# Mutating a minibinder against an Alkalibaculum B12-binding N-terminal domain-containing protein

Target sequence, possibly one domain of the full protein: MIDYEGFSKALGKLHEEEALRLAHEFINSDPNEEEEKLFMKAAQNGIDTVAEQFEMRKYSVGELIYAKEILSQIMDMILPKMHAVES

Starting binder, 90 residues: MNNAAQLIIQLLILEKILAKLLIRLIAKKSDDDDDFVKKLKKKLDDADDKFDKILKADDDDIDEDELMDIHREFAKIAVEFYAYREKKRQ

Predicted structure:
């Protein structure tokens, strides 16, 4: 069972290792459509938190770059699933 | 995973939100007359235009290679800004 709230919190706090661990667990869990929606909702909530912290001046450029890097690494985990053609 | 392309699109939407915040920060932290800042803003605007074009496409018409090009462009812009900021701090 994926901890979607934990993923959202790790992403919003820029806890890279935890966010990537949970994203990796999700991607390898063979998720169905409902689970994909839960994951994306959690990701959206996490990024909303980053945006809020930036607006409150608690986050700045370093945090924005770090958040983008975490998203980039998550996308890198998904890319093999797009290009992997299983016979 | 049933909708890897859709997940990538949604993650790119989130990256676009962060890119817009980065543009606002660049404008605040740097002189608007700075040629490097102007070039960086143009790169972000160009990437944003490409992204909007993909968002308007039907799901069946989504170009995955173009999605990855936009992703790489945003990443390059973030790295360029960080390097520029470190240089100005010295």
């Amino acid at each position: 069972m994926i901890d979607y709230e934990g993923f959202s919190k790790a992403l919003g706090k820029l806890h890279e290792e935890e966010a990537l661990r949970l994203a990796h667990e999700f991607i390898n869990s063979d998720p169905n459509e409902e689970e994909e929606k839960l994951f994306m909702k959690a990701a959206q909530n996490g990024i909303d938190t980053v945006a809020e912290q930036f607006e409150m001046r608690k986050y700045s450029v370093g945090e924005l770059i770090y958040a983008k890097e975490i998203l980039s690494q998550i996308m890198d985990m998904i890319l093999p699933k797009m290009h992997a053609v299983e016979s | 995973m049933n909708n890897a392309a859709q997940l990538i699109i949604q993650l790119l939407i989130l990256e676009k939100i962060l890119a817009k915040l980065l543009i606002r920060l660049i404008a605040k932290k740097s002189d608007d007359d700075d040629d490097f800042v102007k070039k960086l803003k143009k790169k972000l605007d160009d990437a944003d235009d490409k992204f909007d074009k993909i968002l308007k496409a039907d799901d069946d018409d989504i170009d995955e290679d173009e999605l990855m090009d936009i992703h790489r462009e945003f990443a390059k812009i973030a790295v360029e800004f960080y390097a520029y900021r470190e240089k100005k701090r010295q």

The site is mostly helical. A hydrophobic strip on the target includes Met40, Ile47, Phe54, Val61, Leu64, Met75, Ile78 and Met82, with the charged Glu36, Glu55 and Lys68 alongside. The starting binder lays its leucine-rich helix 1 along this strip and adds contacts from helix 3.

Every structure and effect described here comes from computed predictions, not from measurement. Mutations always refer to the binder, and each mutant is made from the current lead, the best design up to that point.

1. Predicted binding by the A4R/L21I mutant falls far behind that of the starting design, our current lead. In the lead, Ala4 touches target Met82, while Leu21 sits against target Ala51, Phe54 and Leu64. The mutant cannot be placed reliably on the target. Either a bulky charge or a branch close to the helix backbone could disturb such nonpolar packing.

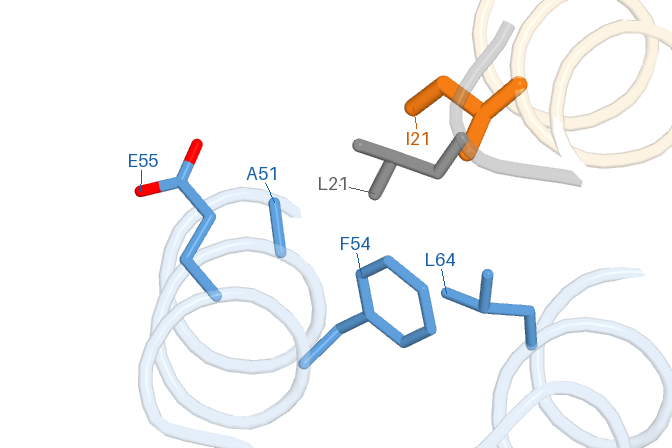
L21I beside target Ala51, Phe54, Glu55 and Leu64, with the old side chain gray, the new one orange and target residues blue. Here and below, any dashes link polar atoms that lie close in one sampled model; the description keeps to bonds found in a majority of the models.

2. L18Y/A78S likely makes a far poorer binder than the current lead. Binder Leu18 lies among target Ile47, Ala67 and Lys68, whereas Ala78 on helix 3 only grazes target Ile65 and Lys68. No dependable complex emerges. Tyrosine may be too large for the leucine's space, although the serine could also contribute.

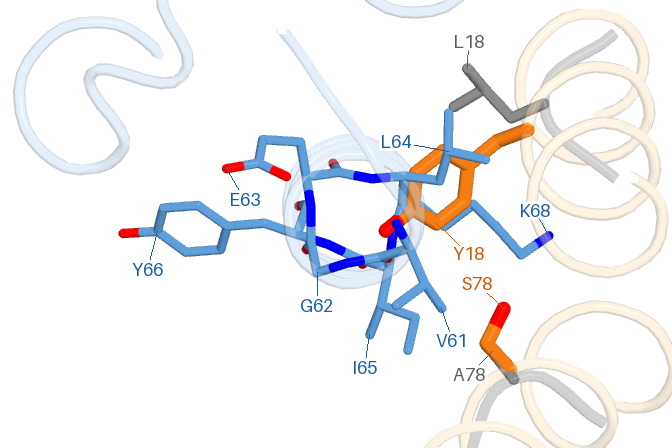
L18Y/A78S laid onto the earlier design's pose, near target Val61, Leu64, Ile65 and Lys68.

3. With L12F/F81H, the binder is expected to bind more weakly than the current lead. Binder Leu12 rests on target Met75, which the larger phenylalanine hardly reaches. On helix 3, His81 keeps the contact with target Val61 but offers a more polar ring. Either change may cost hydrophobic packing, even though binder Ala4 gains a contact with target Lys81.

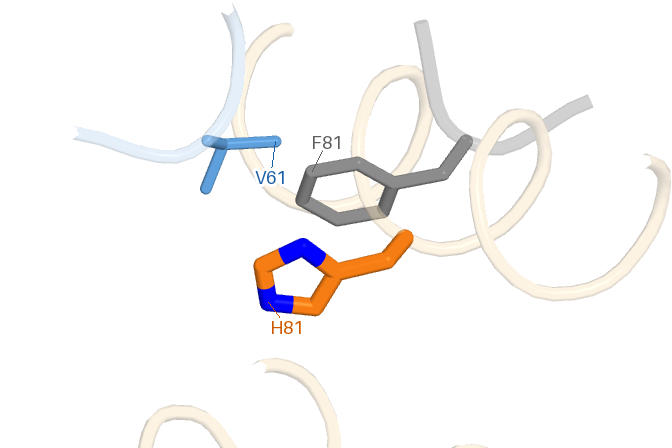
F81H beside target Val61.

4. Next to the current lead, the L14K/A19Y mutant is predicted to bind far worse. Binder Leu14 nestles against target Ala43, Gln44 and Ile47, and binder Ala19 just brushes target Lys68. The mutant's position is uncertain. Burying a lysine is a plausible penalty, as is making room for a tyrosine.

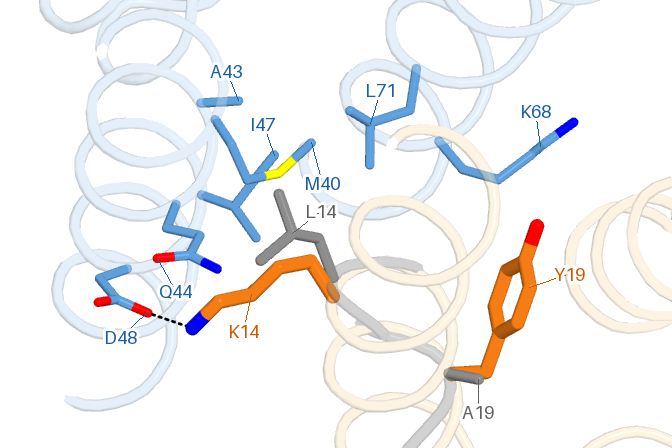
L14K/A19Y with target residues including Ala43, Gln44, Ile47 and Lys68.

5. Modelled binding by L11I/L14A/E15L/A78R trails that of the current lead by a wide margin. In the lead, Leu11 spans target Met40 and Met75, and Glu15 forms a salt bridge with target Lys68. The mutations reshape one leucine, trim another, remove the acid and put a positive charge near that lysine. Without a trustworthy pose, and with all four changed together, the cause stays open.

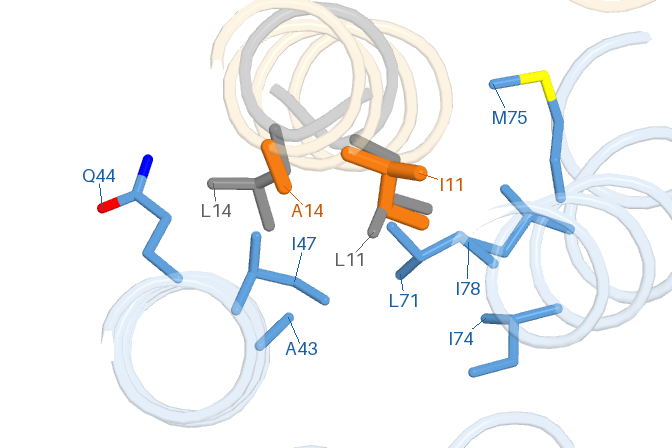
L11I/L14A with target residues including Ala43, Ile47, Met75 and Ile78.

6. M1S/N3R/L7M/E64P likely makes a better binder than the current lead, and all four mutations are carried forward. Binder residue 1 leaves target Ile27, Asp30 and Pro31 to form backbone-to-backbone hydrogen bonds with target Lys81 and Met82. Where binder Asn3 had a backbone hydrogen bond to target Glu36, Arg3 makes a salt bridge, also touching target Asn32 and Glu33 and hydrogen-bonding to the Pro31 backbone. Binder Met7 keeps the leucine's contacts and adds target Phe26, while binder Pro64 stays on target Met82. Arginine seems well suited to this acidic corner, but no single mutation can take the credit.

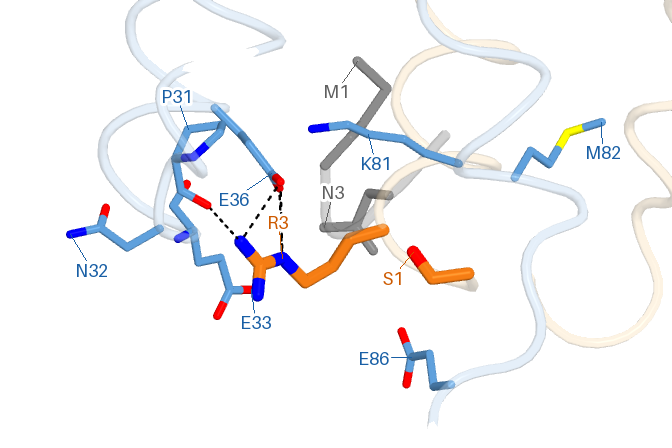
M1S/N3R with the old binder laid onto the new pose, near target Pro31, Glu33, Glu36, Lys81 and Met82.

7. With I8Y, the binder is predicted to bind more strongly than the current lead, and replaces it. Like the isoleucine, Tyr8 on helix 1 lies against target Met75, Ile78 and Met82, but it loses target Leu79. Binder Ala5 and Met7 also let go of target Met82 and Ile78, respectively. These contacts do not explain the gain; perhaps a broad ring fits the flexible methionines better.

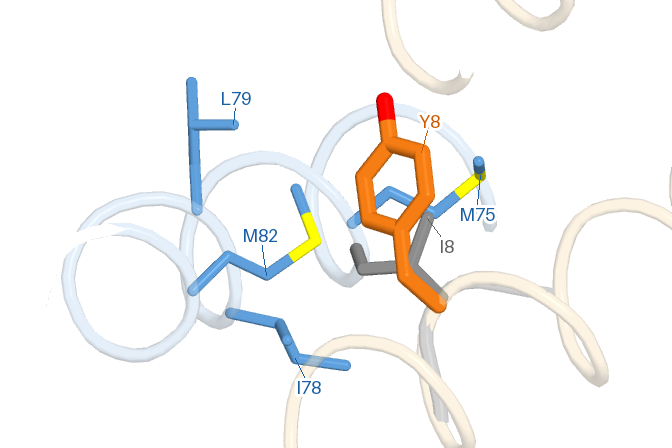
I8Y among target Met75, Ile78, Leu79 and Met82.

8. Compared with the current lead, L18Y/L21D/L25S/A75L is expected to bind far worse. Three helix 1 leucines that cover the target from Ile47 to Phe54 and Val61 become bulky, charged or small and polar. Binder Ala75, at the fringe of target Lys68, grows as well. No convincing pose results, plausibly because so much nonpolar packing is disrupted.

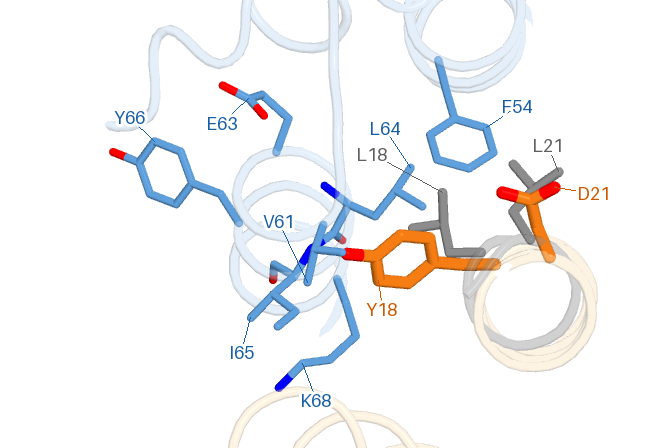
L18Y/L21D laid onto the earlier design's pose, near target Phe54, Val61, Leu64 and Lys68.

9. Computed binding by R3Y/M7L/F81Y/R85H trails that of the current lead. Binder Tyr3 touches target Pro31 and Glu36 without the arginine's hydrogen bond or salt bridge, and binder Leu7 trades target Phe26 and Glu36 for Phe39 and Ile78. On helix 3, Tyr81 stays on target Val61 while His85 finds no lasting partner. Binder Ser1 loses its bond to target Met82. Together these losses may outweigh a regained salt bridge between binder Glu15 and target Lys68.

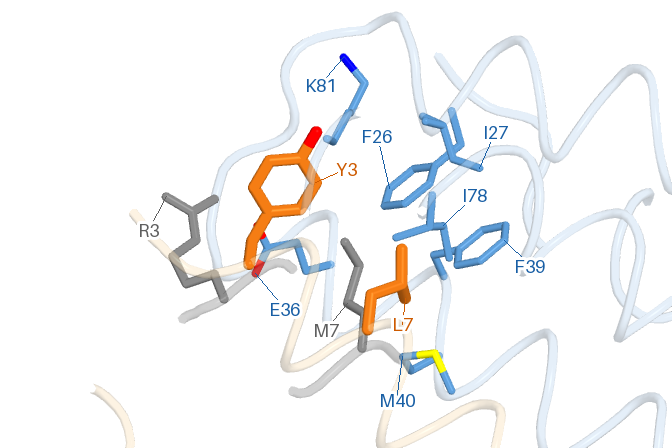
R3Y/M7L with target residues including Phe26, Glu36, Phe39, Met40 and Ile78.

10. R24V likely gives a poorer binder than the current lead. Arg24 on helix 1 pairs with target Glu55, whereas the short, neutral valine makes no consistent contact. Binder Pro64 also loses target His83. Because the mutation comes alone, it suggests that this salt bridge is useful, and the return of the one between binder Glu15 and target Lys68 does not compensate.

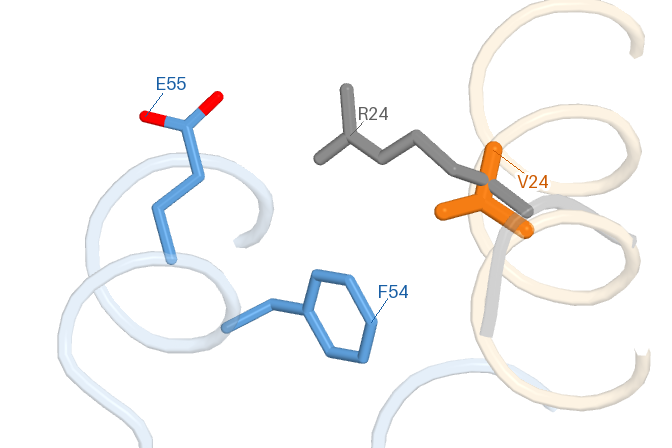
R24V beside target Phe54 and Glu55.

11. With L11I/L18K/L22I/F81L, predicted binding is far weaker than the current lead's. The mutant has no reliable placement. Lysine brings a charge to where binder Leu18 meets target Ile47 and the already positive Lys68, a likely mismatch. The other mutations stay hydrophobic but alter the shapes facing target Met40, Met75, Val61 and Leu64, so they may share the blame.

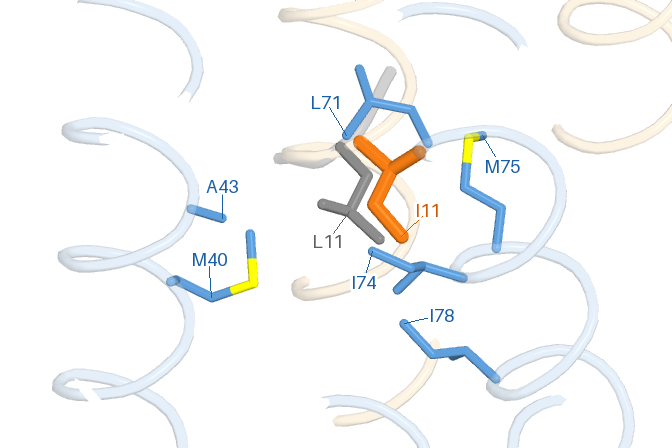
L11I laid onto the earlier design's pose, near target Met40, Leu71, Met75 and Ile78.

12. Beside the current lead, R3Y/Y8Q/L14F/P64D is modelled to bind far worse. The binder gives up the arginine that pairs with target Glu36, along with the ring and proline that rest on target Met82. Phenylalanine may also crowd target Ala43, Gln44 and Ile47. The complex is too uncertain to tell these effects apart.

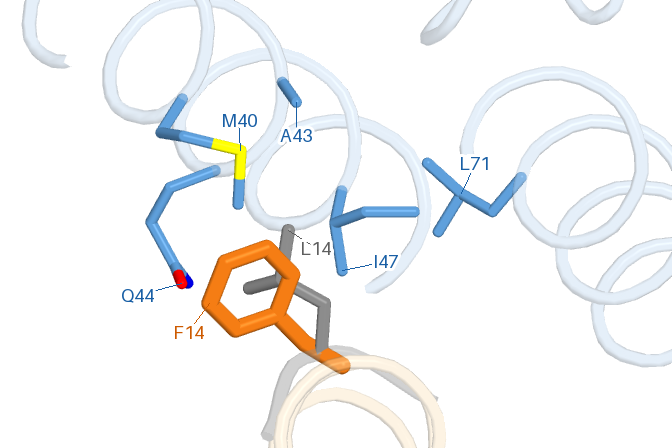
L14F among target Met40, Ala43, Gln44, Ile47 and Leu71.

13. Expected binding by Q10F/L14V/E15A/L22V lags far behind that of the current lead. Binder Gln10, against target Met40, becomes a ring, while the side chains reaching target Ile47, Lys68 and Leu64 all shorten. No credible pose is found. The smaller residues may leave gaps along helix 1.

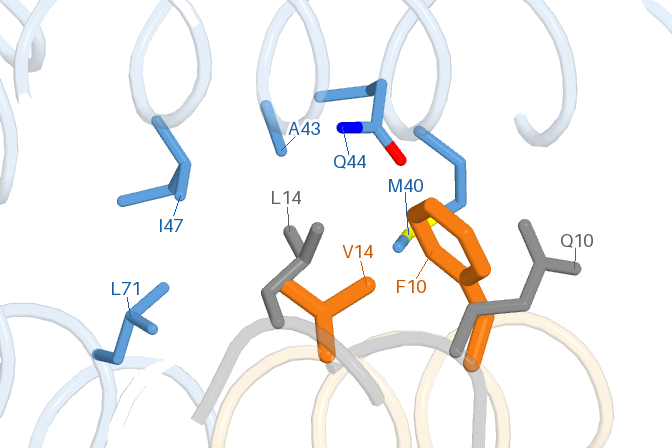
Q10F/L14V laid onto the earlier design's pose, near target Met40, Ala43, Gln44 and Ile47.

14. M7L/E15L is likely a far poorer binder than the current lead. Binder Leu7 keeps target Met40 and gains Ile78 but drops Phe26 and Glu36, and binder Arg3 slips off target Glu33. Binder Leu15 retains target Lys68 and adds Leu71 and Met75. That extra packing does not rescue the mutant, which may miss the acid, the methionine or both.

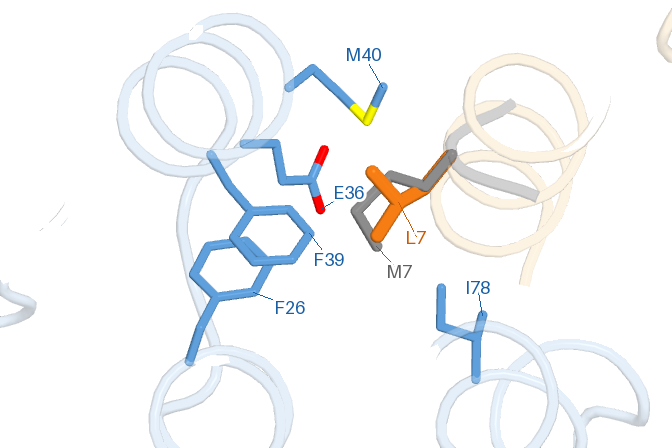
M7L among target Phe26, Glu36, Phe39, Met40 and Ile78.

15. With E15R, the binder is computed to bind far more weakly than the current lead. Binder Glu15 lies against target Lys68. The arginine adds contacts with target Leu71 and Met75, plus hydrogen bonds to target Ser72 and the Lys68 backbone, but sets its positive charge beside the lysine's. Binder Ser1 also loses its bond to target Met82. Charge matching appears to matter more here than added contact.

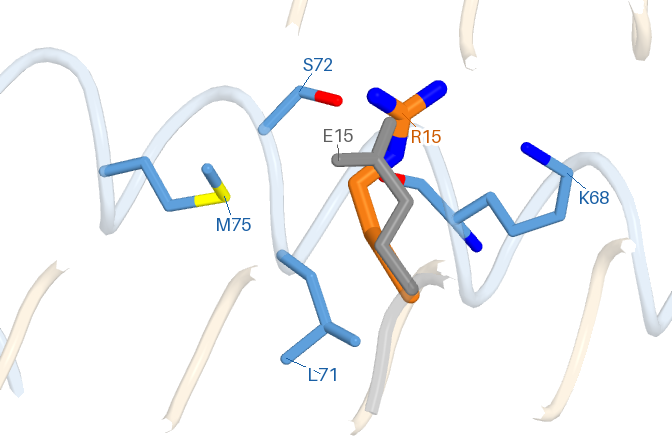
E15R beside target Lys68, Leu71, Ser72 and Met75.

16. Next to the current lead, E15F/P64Y is predicted to bind far worse. Binder Phe15 spreads over target Lys68, Leu71, Ser72 and Met75. On helix 3, Tyr64 only skims target Met82, where proline met both Met82 and His83. The result again fits a preference for an acid at binder position 15, though losing the proline may matter too.

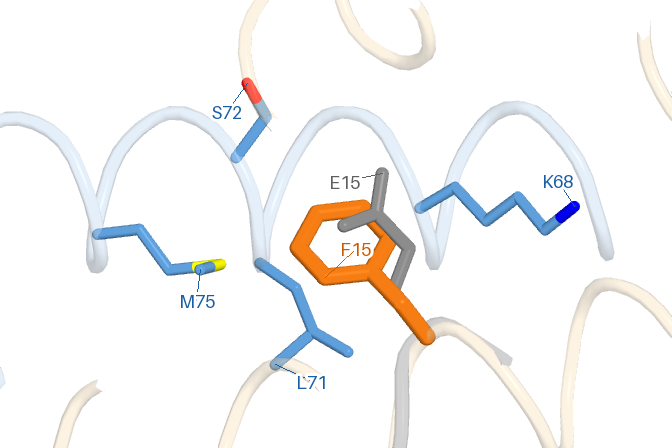
E15F beside target Lys68, Leu71, Ser72 and Met75.

17. Modelled binding by A4G/L18M/L67F/F81R falls far short of the current lead's. No well-defined complex appears. Glycine removes the methyl group that touches target Lys81 and Met82 and may loosen helix 1, while arginine puts a charge by target Val61. Methionine near target Ile47 and phenylalanine near target Met82 remain nonpolar, but their separate effects are unknown.

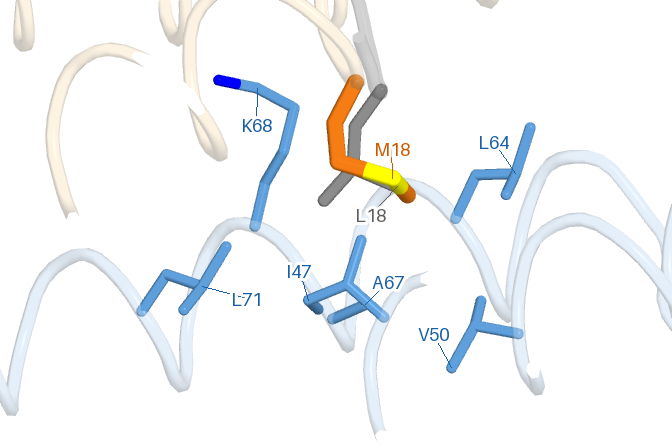
L18M with target residues including Ile47, Leu64, Ala67 and Lys68.

18. L21M/K28R is likely on par with the current lead, and is not carried forward. Binder Met21 meets the same target residues as the leucine: Ala51, Phe54 and Leu64. Binder Arg28 adds a contact with target Phe54 but, like the lysine, sits near the positive target Arg57. Both mutations preserve the side chain's character, which may be why little changes.

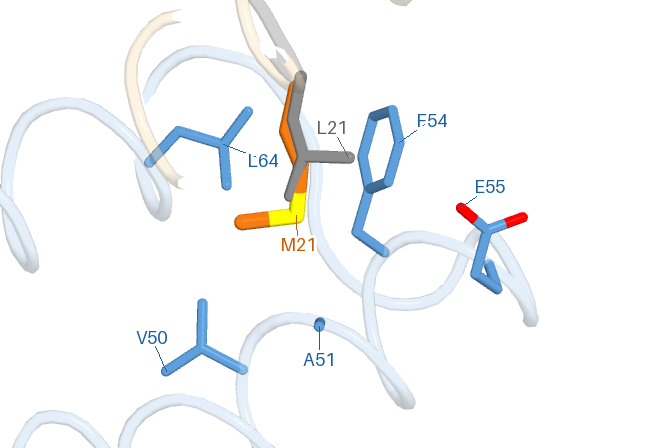
L21M among target Val50, Ala51, Phe54, Glu55 and Leu64.

19. With L25F/R85Y, the binder is predicted to bind more strongly than the current lead, and both mutations are kept. Binder Phe25 covers target Phe54 and Val61, as the leucine did, and Tyr85 on helix 3 settles against that valine, which the arginine scarcely reached. Binder Lys28 is also no longer close to target Arg57. Fuller cover of this hydrophobic patch and less repulsion could both help, but neither mutation is tested alone.

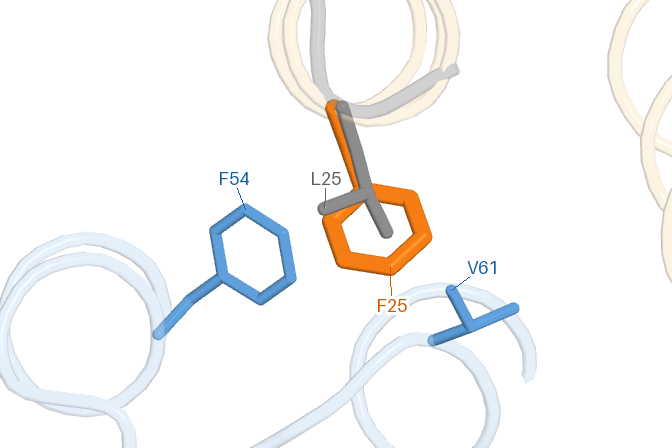
L25F beside target Phe54 and Val61.

The best design is mutant 19, which carries M1S/N3R/L7M/I8Y/L25F/E64P/R85Y. It is predicted to bind far better than the starting design, with a confidently modelled interface.

Final sequence: SNRAAQMYIQLLILEKILAKLLIRFIAKKSDDDDDFVKKLKKKLDDADDKFDKILKADDDDIDPDELMDIHREFAKIAVEFYAYYEKKRQ

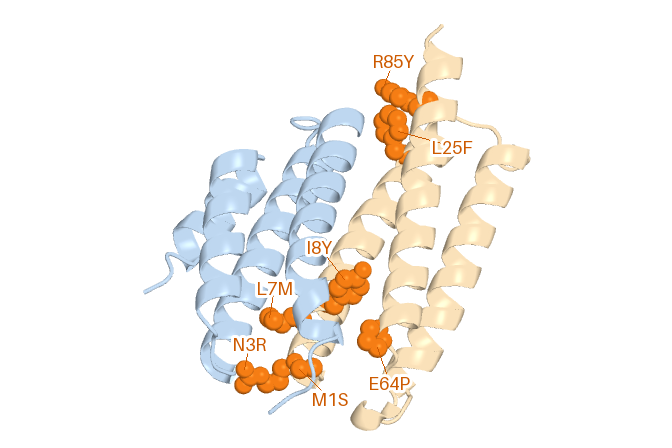
The whole final complex, with the target pale blue, the binder pale orange and side chains that differ from the start as orange spheres.

The predictions favor a continuous hydrophobic face on binder helix 1. Its Leu11, Leu14, Leu18 and Leu21 follow the target from Met40 and Met75 past Ile47 to Phe54 and Leu64. Leucine is the safest choice at these positions, with methionine apparently tolerated at 21. Every other mutant that altered them fares far worse, although always with several mutations at once.

Around that core, the predictions favor aromatic rings: binder Tyr8 against target Met75, Ile78 and Met82, and the binder pair Phe25 and Tyr85 at the patch formed by target Phe54 and Val61. Binder Ser1, Arg3, Met7 and Pro64 are favored as a group. The preferred charges complement the target's, with arginines at binder positions 3 and 24 facing target Glu36 and Glu55, and glutamate at binder position 15 beside target Lys68.

The predictions argue against charging, shrinking or enlarging the core leucines, removing binder Arg24, or exchanging binder Glu15 for a positive or hydrophobic residue, even one that touches more of the target.